Biochemist: Two sequences to start with. The target is a bacterial acylphosphatase, possibly one domain of a longer protein: MTKHVNIILEGMVQGVFFRESTLDKARELSIAGFILNQPDGSVFIEAEGDESSVATFVDWCKQGPPQANVQKCTTTDAEIKGFSEFEIHSV
The starting binder is a nanobody, a single antibody domain: QVQLQESGGGLVEAGGSLRLSCLGSGLTSTILTMGWFRQAPGKEREFVASIILSSGSTNYADSVKGRFTISRDNAKNTVYLQMSSLKPEDTAVYYCAGDRPGYDRVWGQGTQVTVSS

Predicted complex (target, then binder):
């Protein structure tokens, strides 16, 4: 069952190689979508994949890479957009 | 703009040591974290080590823990990767990278490390 979630991460999440670490994790879990840094200092992610893989991916995002400090993770379910790969985007 | 230049790559026998350097130029004060990544032929680029420039806090991939050490010299705008107990599987192009809030990350051109058995 394919699922789409939108994720907003707040805390010390920019400048700590979060985007690169997330790309690696998404590839491991076969998650498609994208990640970007937002101007307000947060990280935004759209993630699509198998329901269990998306759940695992979201759990990972709550921790992030070792040098990040994720203080808040907000998830919202959304419609499937049909991403084919996971990408790092510019704002 | 920020530019990164790696040096110190080369051919080394298994069990040997090598030290990589990454010299930053330009607007380096905007960089929060510097790191090393590597890419072996036919593989995706993978994380090796990182250091937060202000605090010196480090992080390592499991595959290199205990063998590699990342360090910094902020006065010289330089980050180092000391590699010890090298194995043939450490053979790769090593890339220096810098990450910063709001900006895309910056990459160097890469330096080849080849470990012979």
């Amino acid at each position: 069952m394919t699922k789409h979630v939108n994720i907003i991460l707040e805390g010390m999440v920019q400048g700590v190689f979060f985007r690169e670490s997330t790309l690696d994790k998404a590839r491991e879990l076969s998650i498609a979508g994208f990640i970007l840094n937002q101007p307000d200092g947060s990280v935004f992610i759209e993630a699509e994949g198998d329901e269990s893989s998306v759940a695992t991916f979201v759990d990972w995002c709550k921790q992030g890479p070792p040098q990040a400090n994720v203080q808040k993770c907000t998830t919202t379910d959304a419609e499937i957009k049909g991403f084919s790969e996971f990408e790092i985007h510019s704002v | 703009q920020v530019q990164l230049q790696e040096s110190g790559g080369g051919l080394v026998e298994a069990g040997g040591s090598l030290r990589l350097s990454c010299l930053g130029s330009g607007l380096t004060s905007t960089i929060l974290t510097m790191g090393w990544f590597r890419q072996a032929p036919g593989k995706e680029r993978e994380f090796v080590a990182s250091i937060i420039l202000s605090s010196g806090s480090t992080n390592y991939a499991d595959s290199v823990k205990g063998r590699f050490t990342i360090s910094r010299d902020n006065a010289k705008n330089t980050v180092y990767l000391q590699m010890s107990s090298l194995k043939p599987e450490d053979t790769a192009v090593y890339y220096c990278a810098g990450d910063r809030p709001g900006y895309d990350r910056v990459w160097g051109q890469g330096t080849q490390v080849t470990v012979s058995s």
Where do they meet?

Structural biologist: Mainly at the target's loop Q14 to F17 and the helix after it, where R19, E20, D24 and R27 lie. P66 and Q67 form one edge, and N37, S90 and V91 are also nearby. The enzyme cleaves acyl phosphates. On the binder, all three CDR loops take part, with help from framework residues F37 and E44, the latter in a salt bridge with the target's R27. Numbering simply counts along each chain, so it won't match standard antibody schemes. Nobody has measured these affinities: the structures and the binding outcomes alike are computed. Each variant is built on the template, which changes only when a variant is predicted to bind better.

Biochemist: Take R105W, in CDR3. R105 lies against the target's E20 and I88 and forms a salt bridge with E20. Is the R105W variant a weaker or stronger partner for the target?

Structural biologist: Weaker, by prediction, so the template stays as it is. The model doesn't place W105 reliably, so its new contacts are unknown. My inference is that a large, mostly nonpolar side chain suits the charged surroundings of R19 and E20 poorly.

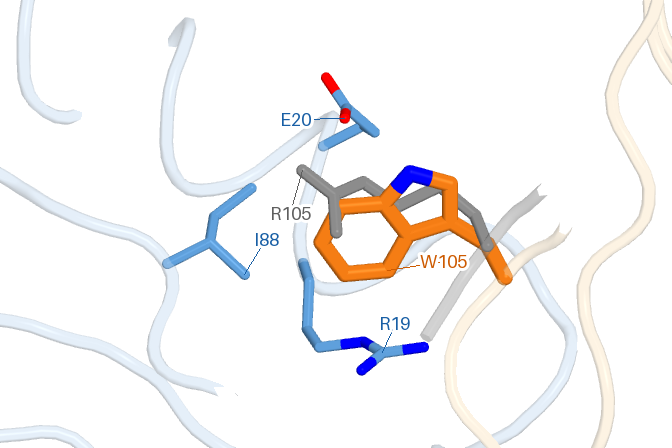
Close-up of R105W with the target's R19, E20 and I88; the old side chain is gray, the new one orange and the target's residues blue. Only one of the repeated predictions is pictured each time, with dashes for its possible hydrogen bonds; the text goes by what most predictions agree on, which may be fewer bonds.

Biochemist: Next, a pair: L32A in CDR1 with D99Q in CDR3. L32 rests against the target's G15. D99 does more: it sits against G15 and F17, its side chain hydrogen-bonds to the backbone of V16 and F17, and it pairs with R19, though E20's like charge is close. Relative to the template, is this variant a tighter or a looser binder?

Structural biologist: Looser, the model predicts, and neither substitution is kept. Neither new side chain has a dependable position. Glutamine has no negative charge to offer R19, which is a plausible cost, but the two substitutions can't be separated here.

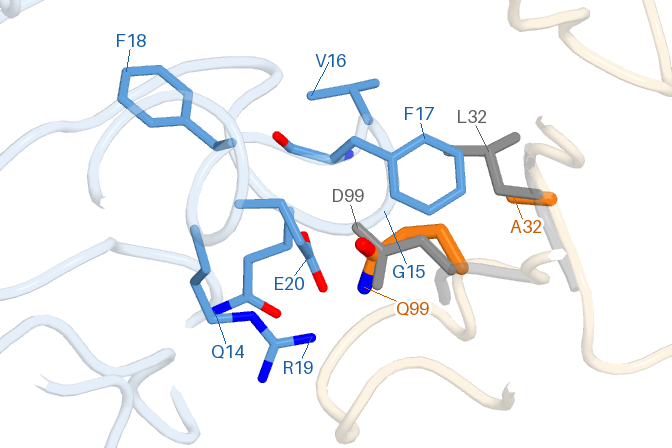
Close-up of L32A and D99Q, laid onto the earlier design's pose, with target residues Q14 to E20.

Biochemist: What does T33Q do to the interaction with the target? T33, in CDR1, hydrogen-bonds through its side chain to the backbone of the target's G15 and lies against F17.

Structural biologist: It is predicted to loosen it, so T33 stays in the template. Q33 can't be placed with confidence. Glutamine is polar too, so polarity alone doesn't seem to be enough; its greater size may be the difficulty.

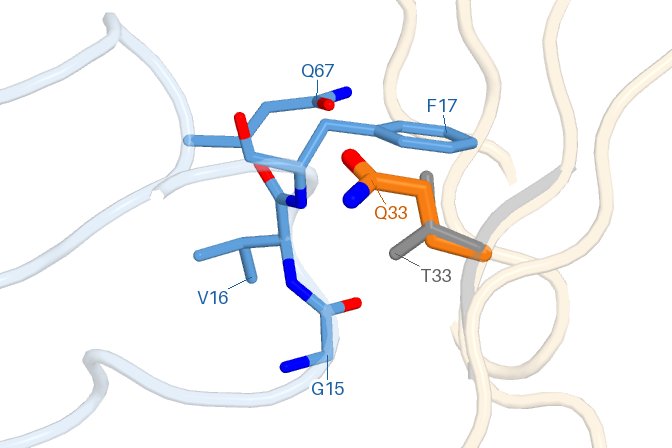
Close-up of T33Q, laid onto the earlier design's pose, with the target's G15, V16, F17 and Q67.

Biochemist: Then two CDR3 substitutions together, A97F and D104Q. A97 sits against the target's F17, while D104 has a salt bridge with R19 and a hydrogen bond to S90. Would the pair disrupt binding?

Structural biologist: Yes, binding is predicted to weaken, and the template is unchanged. The model is unsure where either new side chain goes. D104Q removes a charge that pairs with R19, and A97F adds a lot of bulk; either could be responsible.

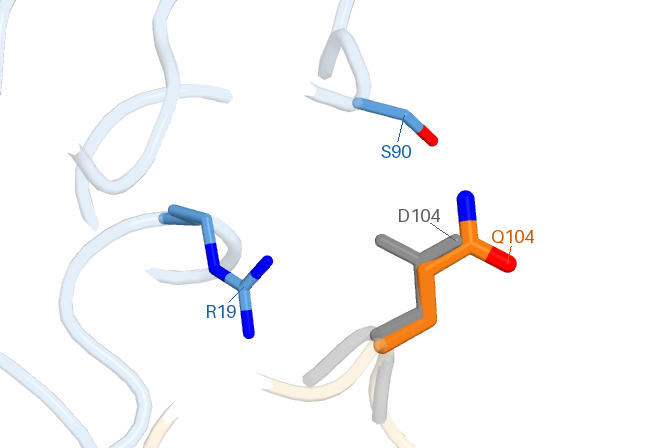
Close-up of D104Q, laid onto the earlier design's pose, with the target's R19 and S90.

Biochemist: Now G35V in CDR1 with S50G in CDR2. G35 only grazes the target's F17. S50 rests against F17 and hydrogen-bonds to Q67. Is this variant a weaker or stronger partner?

Structural biologist: Weaker, it is predicted, so both original residues remain. There is no reliable position for V35 or G50. Glycine lacks serine's hydroxyl, so a lost bond to Q67 is a reasonable suspect, though G35V may contribute.

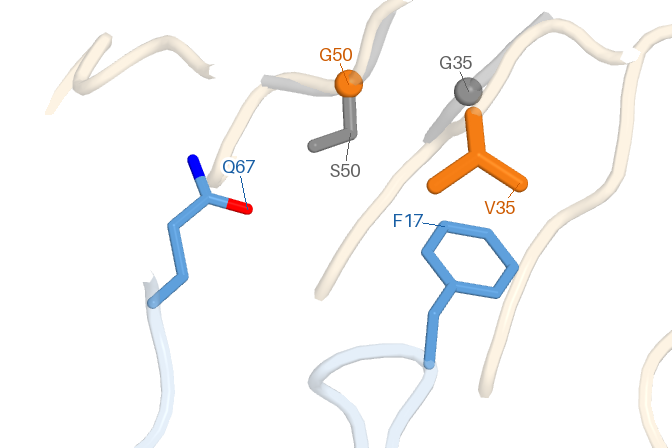
Close-up of G35V and S50G, laid onto the earlier design's pose, with the target's F17 and Q67.

Biochemist: I52A is a single substitution in CDR2. I52 lies against the target's Q67. Is the variant a tighter or a looser binder than the template?

Structural biologist: Tighter, by prediction, so I52A is carried forward. A52 only skims Q67, which means the gain comes with less contact, not more. Perhaps a bulky nonpolar side chain is a poor partner for a polar glutamine.

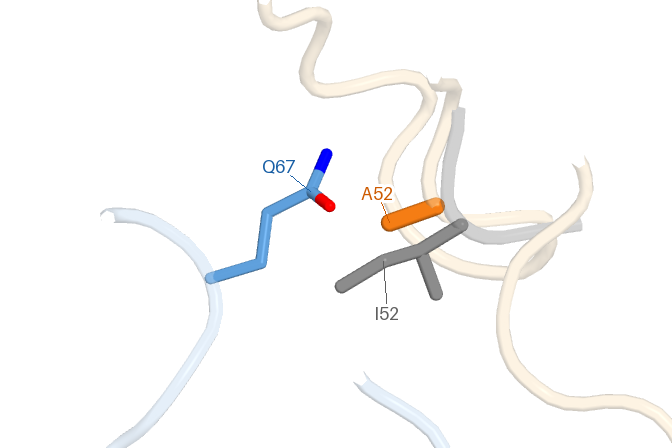
Close-up of I52A with the target's Q67.

Biochemist: On that new template, what do M34V in CDR1 and A97S in CDR3 do to the interaction? M34 makes slight contact with the target's F17, and A97 sits against the same residue.

Structural biologist: They are predicted to loosen it severely, and neither is kept. The new side chains have no trustworthy placement, so the contacts don't explain so large a drop. Serine does put a polar group near the aromatic F17, but M34V could matter just as much.

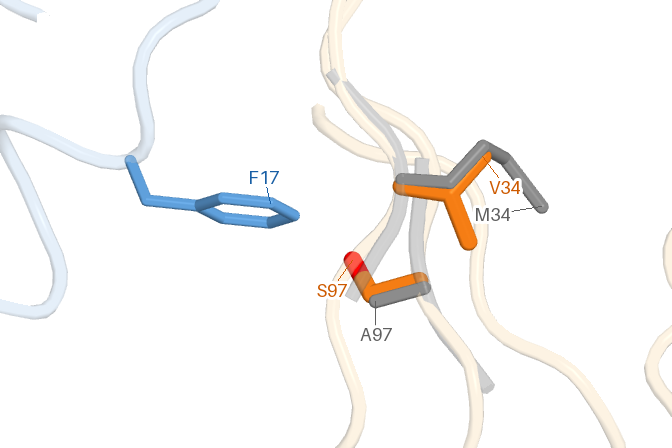
Close-up of M34V and A97S, laid onto the earlier design's pose, with the target's F17.

Biochemist: Another pair: N59A in CDR2 and Y103L in CDR3. N59 rests against the target's P66. Y103 hydrogen-bonds to R19 through its own backbone. Would these disrupt binding?

Structural biologist: No, the prediction is that they enhance it, and both join the template. A59 still lies against P66, L103 keeps its backbone bond to R19, and the binder's framework residue W107 now reaches the target's E20. Nonpolar alanine may suit proline better than asparagine does, but the credit can't be divided between the two.

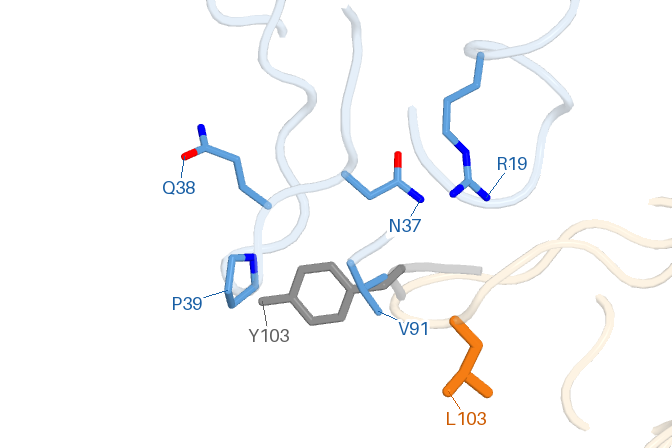
Close-up of Y103L with the target's R19, N37, Q38, P39 and V91.

Biochemist: A52I puts isoleucine back at position 52, now beside A59 and L103. A52 only grazes the target's Q67. Is this variant a weaker or stronger partner?

Structural biologist: Weaker, according to the prediction, so A52 stays. I52 again lies against Q67. E44 gains packing against the target's R27 and S57 a hydrogen bond to Q67, but S50 loses its own bond to Q67. As before, a bulky nonpolar residue seems unwelcome beside that glutamine.

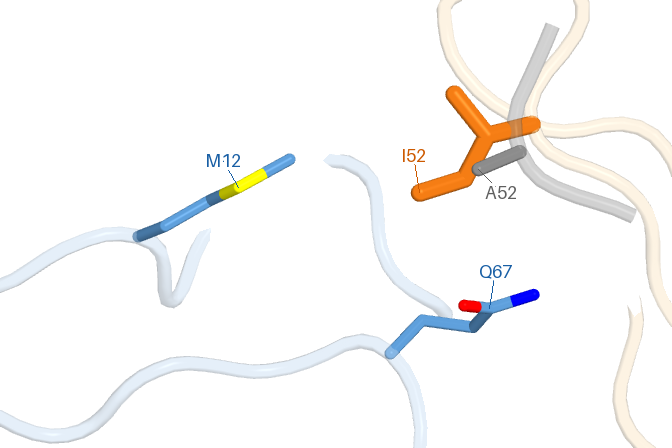
Close-up of A52I with the target's M12 and Q67.

Biochemist: T58K, also in CDR2, replaces a residue that only brushes the target's Q67. Is the variant tighter or looser than the template?

Structural biologist: Neither; predicted affinity is about the same, and T58 is retained. K58 touches Q67 just as lightly, while E44 gains some packing against the target's R27. With so little contact before or after, even an added positive charge appears to matter little.

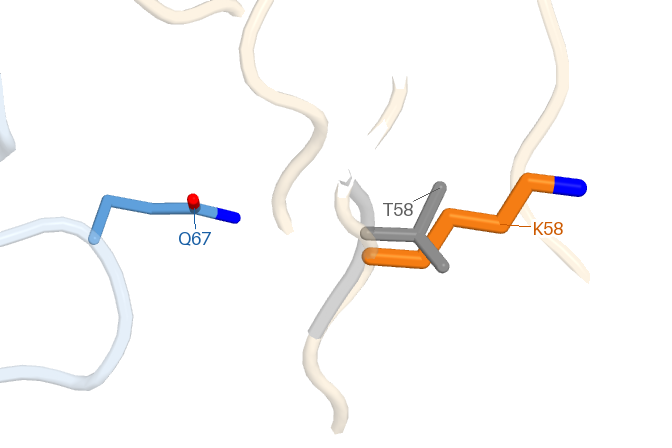
Close-up of T58K with the target's Q67.

Biochemist: What do S57N in CDR2 and D99E in CDR3 do together? S57 uses its backbone to hydrogen-bond to the target's Q67. D99 still has its salt bridge with R19, its side-chain bonds to the backbone of V16 and F17, and its packing against G15 and F17.

Structural biologist: Together they are predicted to loosen the interaction greatly, so the template stands. Neither new residue is placed with confidence. Glutamate keeps the negative charge, so if D99E is to blame, its extra length is the likely problem. S57N can't be ruled out.

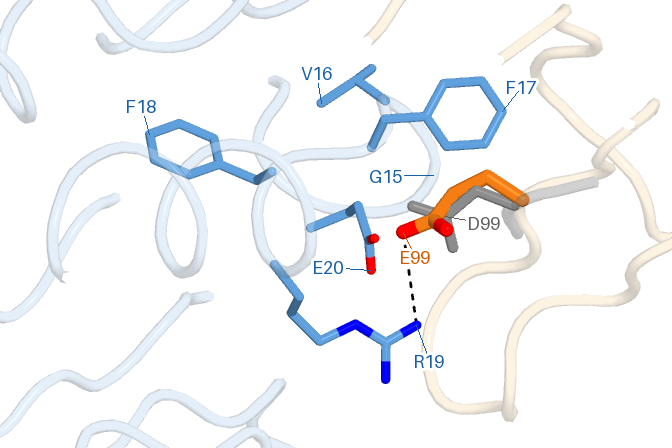
Close-up of D99E with target residues G15 to E20.

Biochemist: Back to CDR1 for T33M. T33 still bonds to the backbone of the target's G15 and sits against F17. Would methionine disrupt binding?

Structural biologist: Yes, badly, the model predicts, and T33 remains. M33 lies against V16, F17 and Q67, so it has plenty of contact. But the bond to G15 is gone, S50 loses its bond to Q67, and W107 leaves E20. Nonpolar methionine can't replace threonine's side-chain hydrogen bond, which probably accounts for part of the loss.

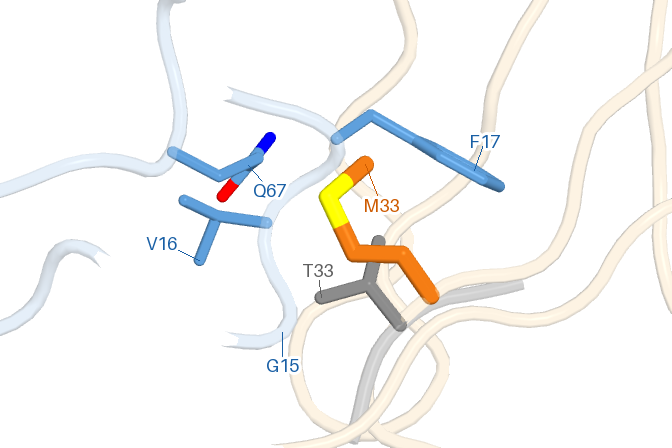
Close-up of T33M with the target's G15, V16, F17 and Q67.

Biochemist: L32N and D104H come together. L32 rests against the target's G15, and in this template D104 has only light contact with R19 and S90. Is the variant a weaker or stronger partner?

Structural biologist: Weaker, by prediction, and neither substitution is adopted. N32 still sits against G15; H104 skims R19 and no longer meets S90. Histidine lacks aspartate's negative charge, which would suit R19, but L32N may share the blame.

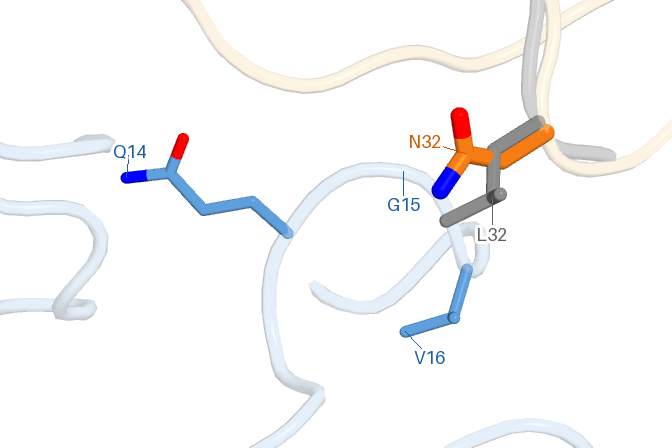
Close-up of L32N with the target's Q14, G15 and V16.

Biochemist: Position 105 again, this time R105T. R105 has its salt bridge with the target's E20 and lies against R19, E20 and I88, but its positive charge is close to that of R19. Tighter or looser than the template?

Structural biologist: Much tighter, it is predicted, and R105T becomes part of the template. T105 sits against F17 and E20 and hydrogen-bonds to both R19 and E20. Elsewhere, E44 packs against R27, and D104 now rests against S90 and hydrogen-bonds through its side chain to the backbone of V91. A small, polar, uncharged residue can serve both R19 and E20 without repelling R19, which may be why giving up the salt bridge pays.

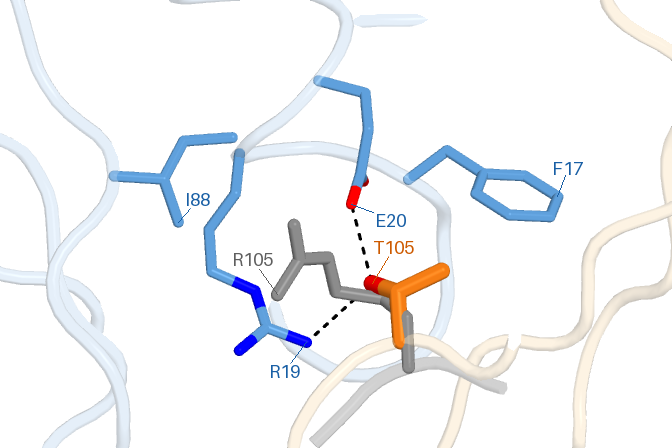
Close-up of R105T with the target's F17, R19, E20 and I88.

Biochemist: What does S57L do to the interaction? S57 is the CDR2 residue whose backbone hydrogen-bonds to the target's Q67.

Structural biologist: Nothing notable; the interaction is predicted to hold at about the same strength, and S57 stays. L57 keeps the backbone bond and adds packing against Q67. Since the main contact comes from the backbone, the side chain may have little influence.

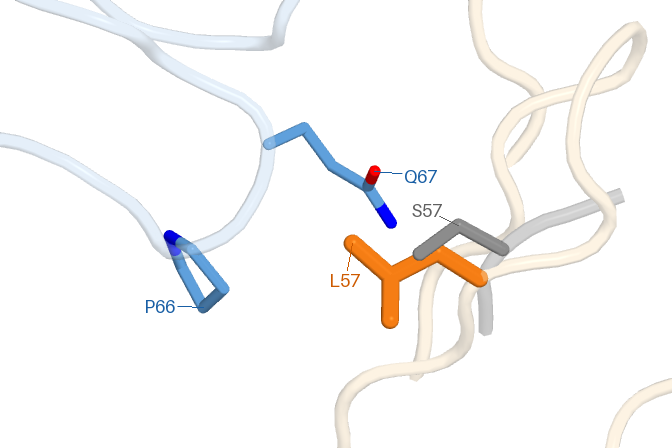
Close-up of S57L with the target's P66 and Q67.

Biochemist: T33R changes the CDR1 threonine that bonds to the backbone of the target's G15 and lies against F17. Would arginine disrupt binding?

Structural biologist: Yes, severely, by prediction, so the template keeps T33. R33 retains the bond to G15's backbone and the packing on F17, and reaches Q67 as well. The binder's R45 gains a salt bridge with the target's D24, and F47 meets P66. Against that, L32 leaves G15, S57 loses its backbone bond to Q67, and D99 loses its bond to V16's backbone. A large, charged side chain probably unsettles its neighbours.

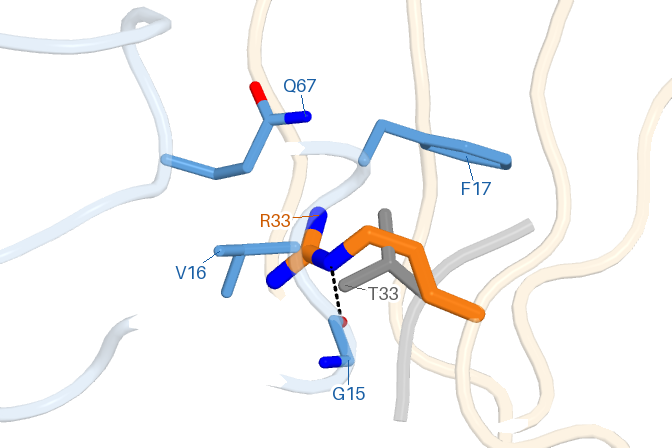
Close-up of T33R with the target's G15, V16, F17 and Q67.

Biochemist: T33G goes the other way and removes that side chain altogether. Is the variant a weaker or stronger partner?

Structural biologist: Weaker, as predicted by the model, and T33 is kept. G33 still forms a hydrogen bond with G15, now backbone to backbone, but its packing against F17 is gone, and T105 loses contact with F17 too. The missing side chain is the likeliest reason.

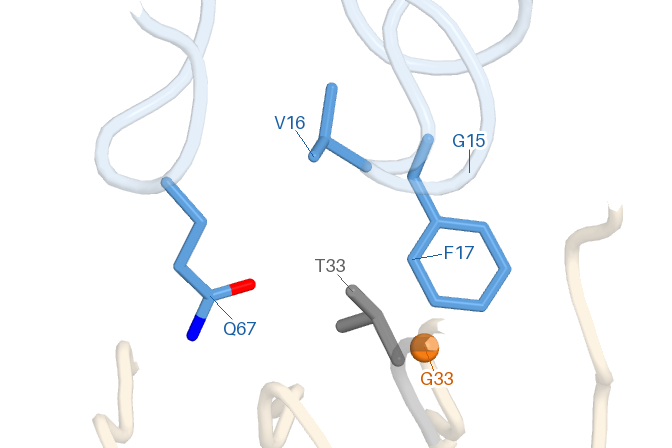
Close-up of T33G with the target's G15, V16, F17 and Q67.

Biochemist: In CDR3, G102Y replaces a glycine whose backbone hydrogen-bonds to the target's Q14. Is the variant tighter or looser than the template?

Structural biologist: Looser, the prediction says, so G102 remains. Y102 hydrogen-bonds to Q14 and to the backbone of Q38, and lies against P39. R45 pairs with the target's D24, and F47 touches P66. However, E44 loses its salt bridge and packing with R27, and D104 no longer packs against S90. The bulky tyrosine seems to gain its contacts at the expense of others.

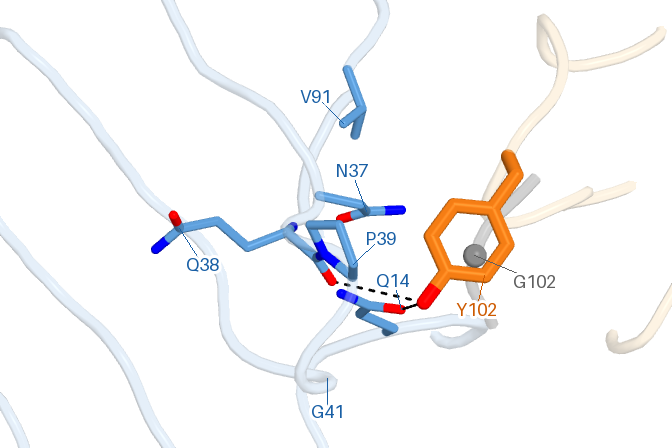
Close-up of G102Y with the target's Q14, N37, Q38, P39, G41 and V91.

Biochemist: And G98V with D99F, also in CDR3? G98 just grazes the target's F17, while D99 has the R19 salt bridge and the bonds to the backbone of V16 and F17. What does the pair do to the interaction?

Structural biologist: It is predicted to loosen it drastically, and the template keeps both residues. Neither new side chain has a dependable position. Phenylalanine can offer R19 no salt bridge, a probable cost, though G98V may add to it.

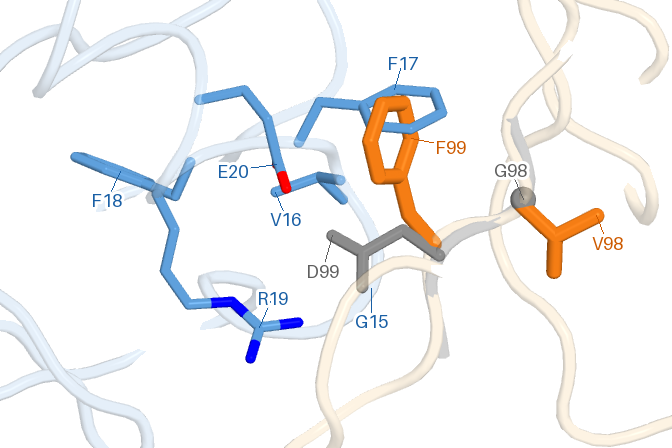
Close-up of G98V and D99F, laid onto the earlier design's pose, with target residues G15 to E20.

Biochemist: So which design comes out best overall?

Structural biologist: The one carrying I52A, N59A, Y103L and R105T, predicted to bind far more strongly than the starting nanobody. Its sequence is: QVQLQESGGGLVEAGGSLRLSCLGSGLTSTILTMGWFRQAPGKEREFVASIALSSGSTAYADSVKGRFTISRDNAKNTVYLQMSSLKPEDTAVYYCAGDRPGLDTVWGQGTQVTVSS

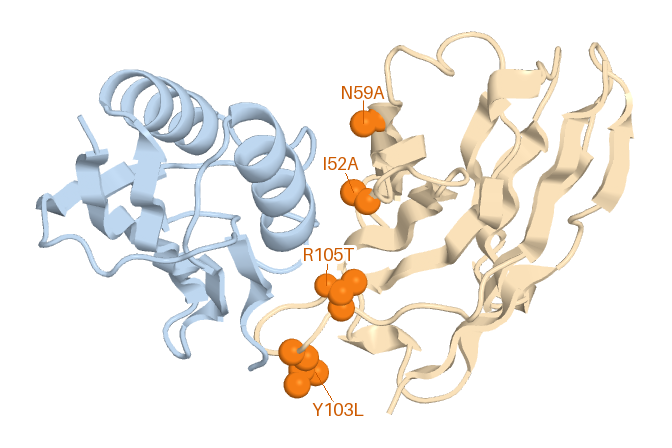
The whole final complex, with the target pale blue, the binder pale orange and the side chains that differ from the start shown as orange spheres.

Biochemist: What, then, does this target want from a binder?

Structural biologist: The predictions favor small, well-matched side chains around the target's loop from Q14 to F17 and the start of its helix. The clearest case is position 33. Threonine, with a side-chain bond to G15 and packing on F17, is preferred over glutamine, methionine, arginine and glycine, each tested alone.

At 105, the predictions favor a small polar residue that can bond to both R19 and E20. Arginine does less well, and tryptophan did worse than arginine in the starting design. At 52, alanine is preferred over isoleucine on two different templates, so bulky nonpolar groups are best kept away from Q67 there. Glycine suits 102, where tyrosine makes new contacts but costs others.

Aspartate at 99 looks important for R19 and the loop's backbone. Glutamine, glutamate and phenylalanine all appear in weaker variants, but always with a second substitution. The same doubt applies to keeping leucine at 32, serine at 50, a small nonpolar residue at 97 and aspartate at 104. Alanine at 59 and leucine at 103 are favored only as a pair.

Positions 57 and 58 look more forgiving: leucine at 57 and lysine at 58 change little. F37, E44 and W107 also touch the target, but no substitution tests them.

The broader lesson is that more contact doesn't guarantee a better prediction. T33M, T33R and G102Y all gain contacts and are still predicted to bind less well, while I52A gives some up and is predicted to improve.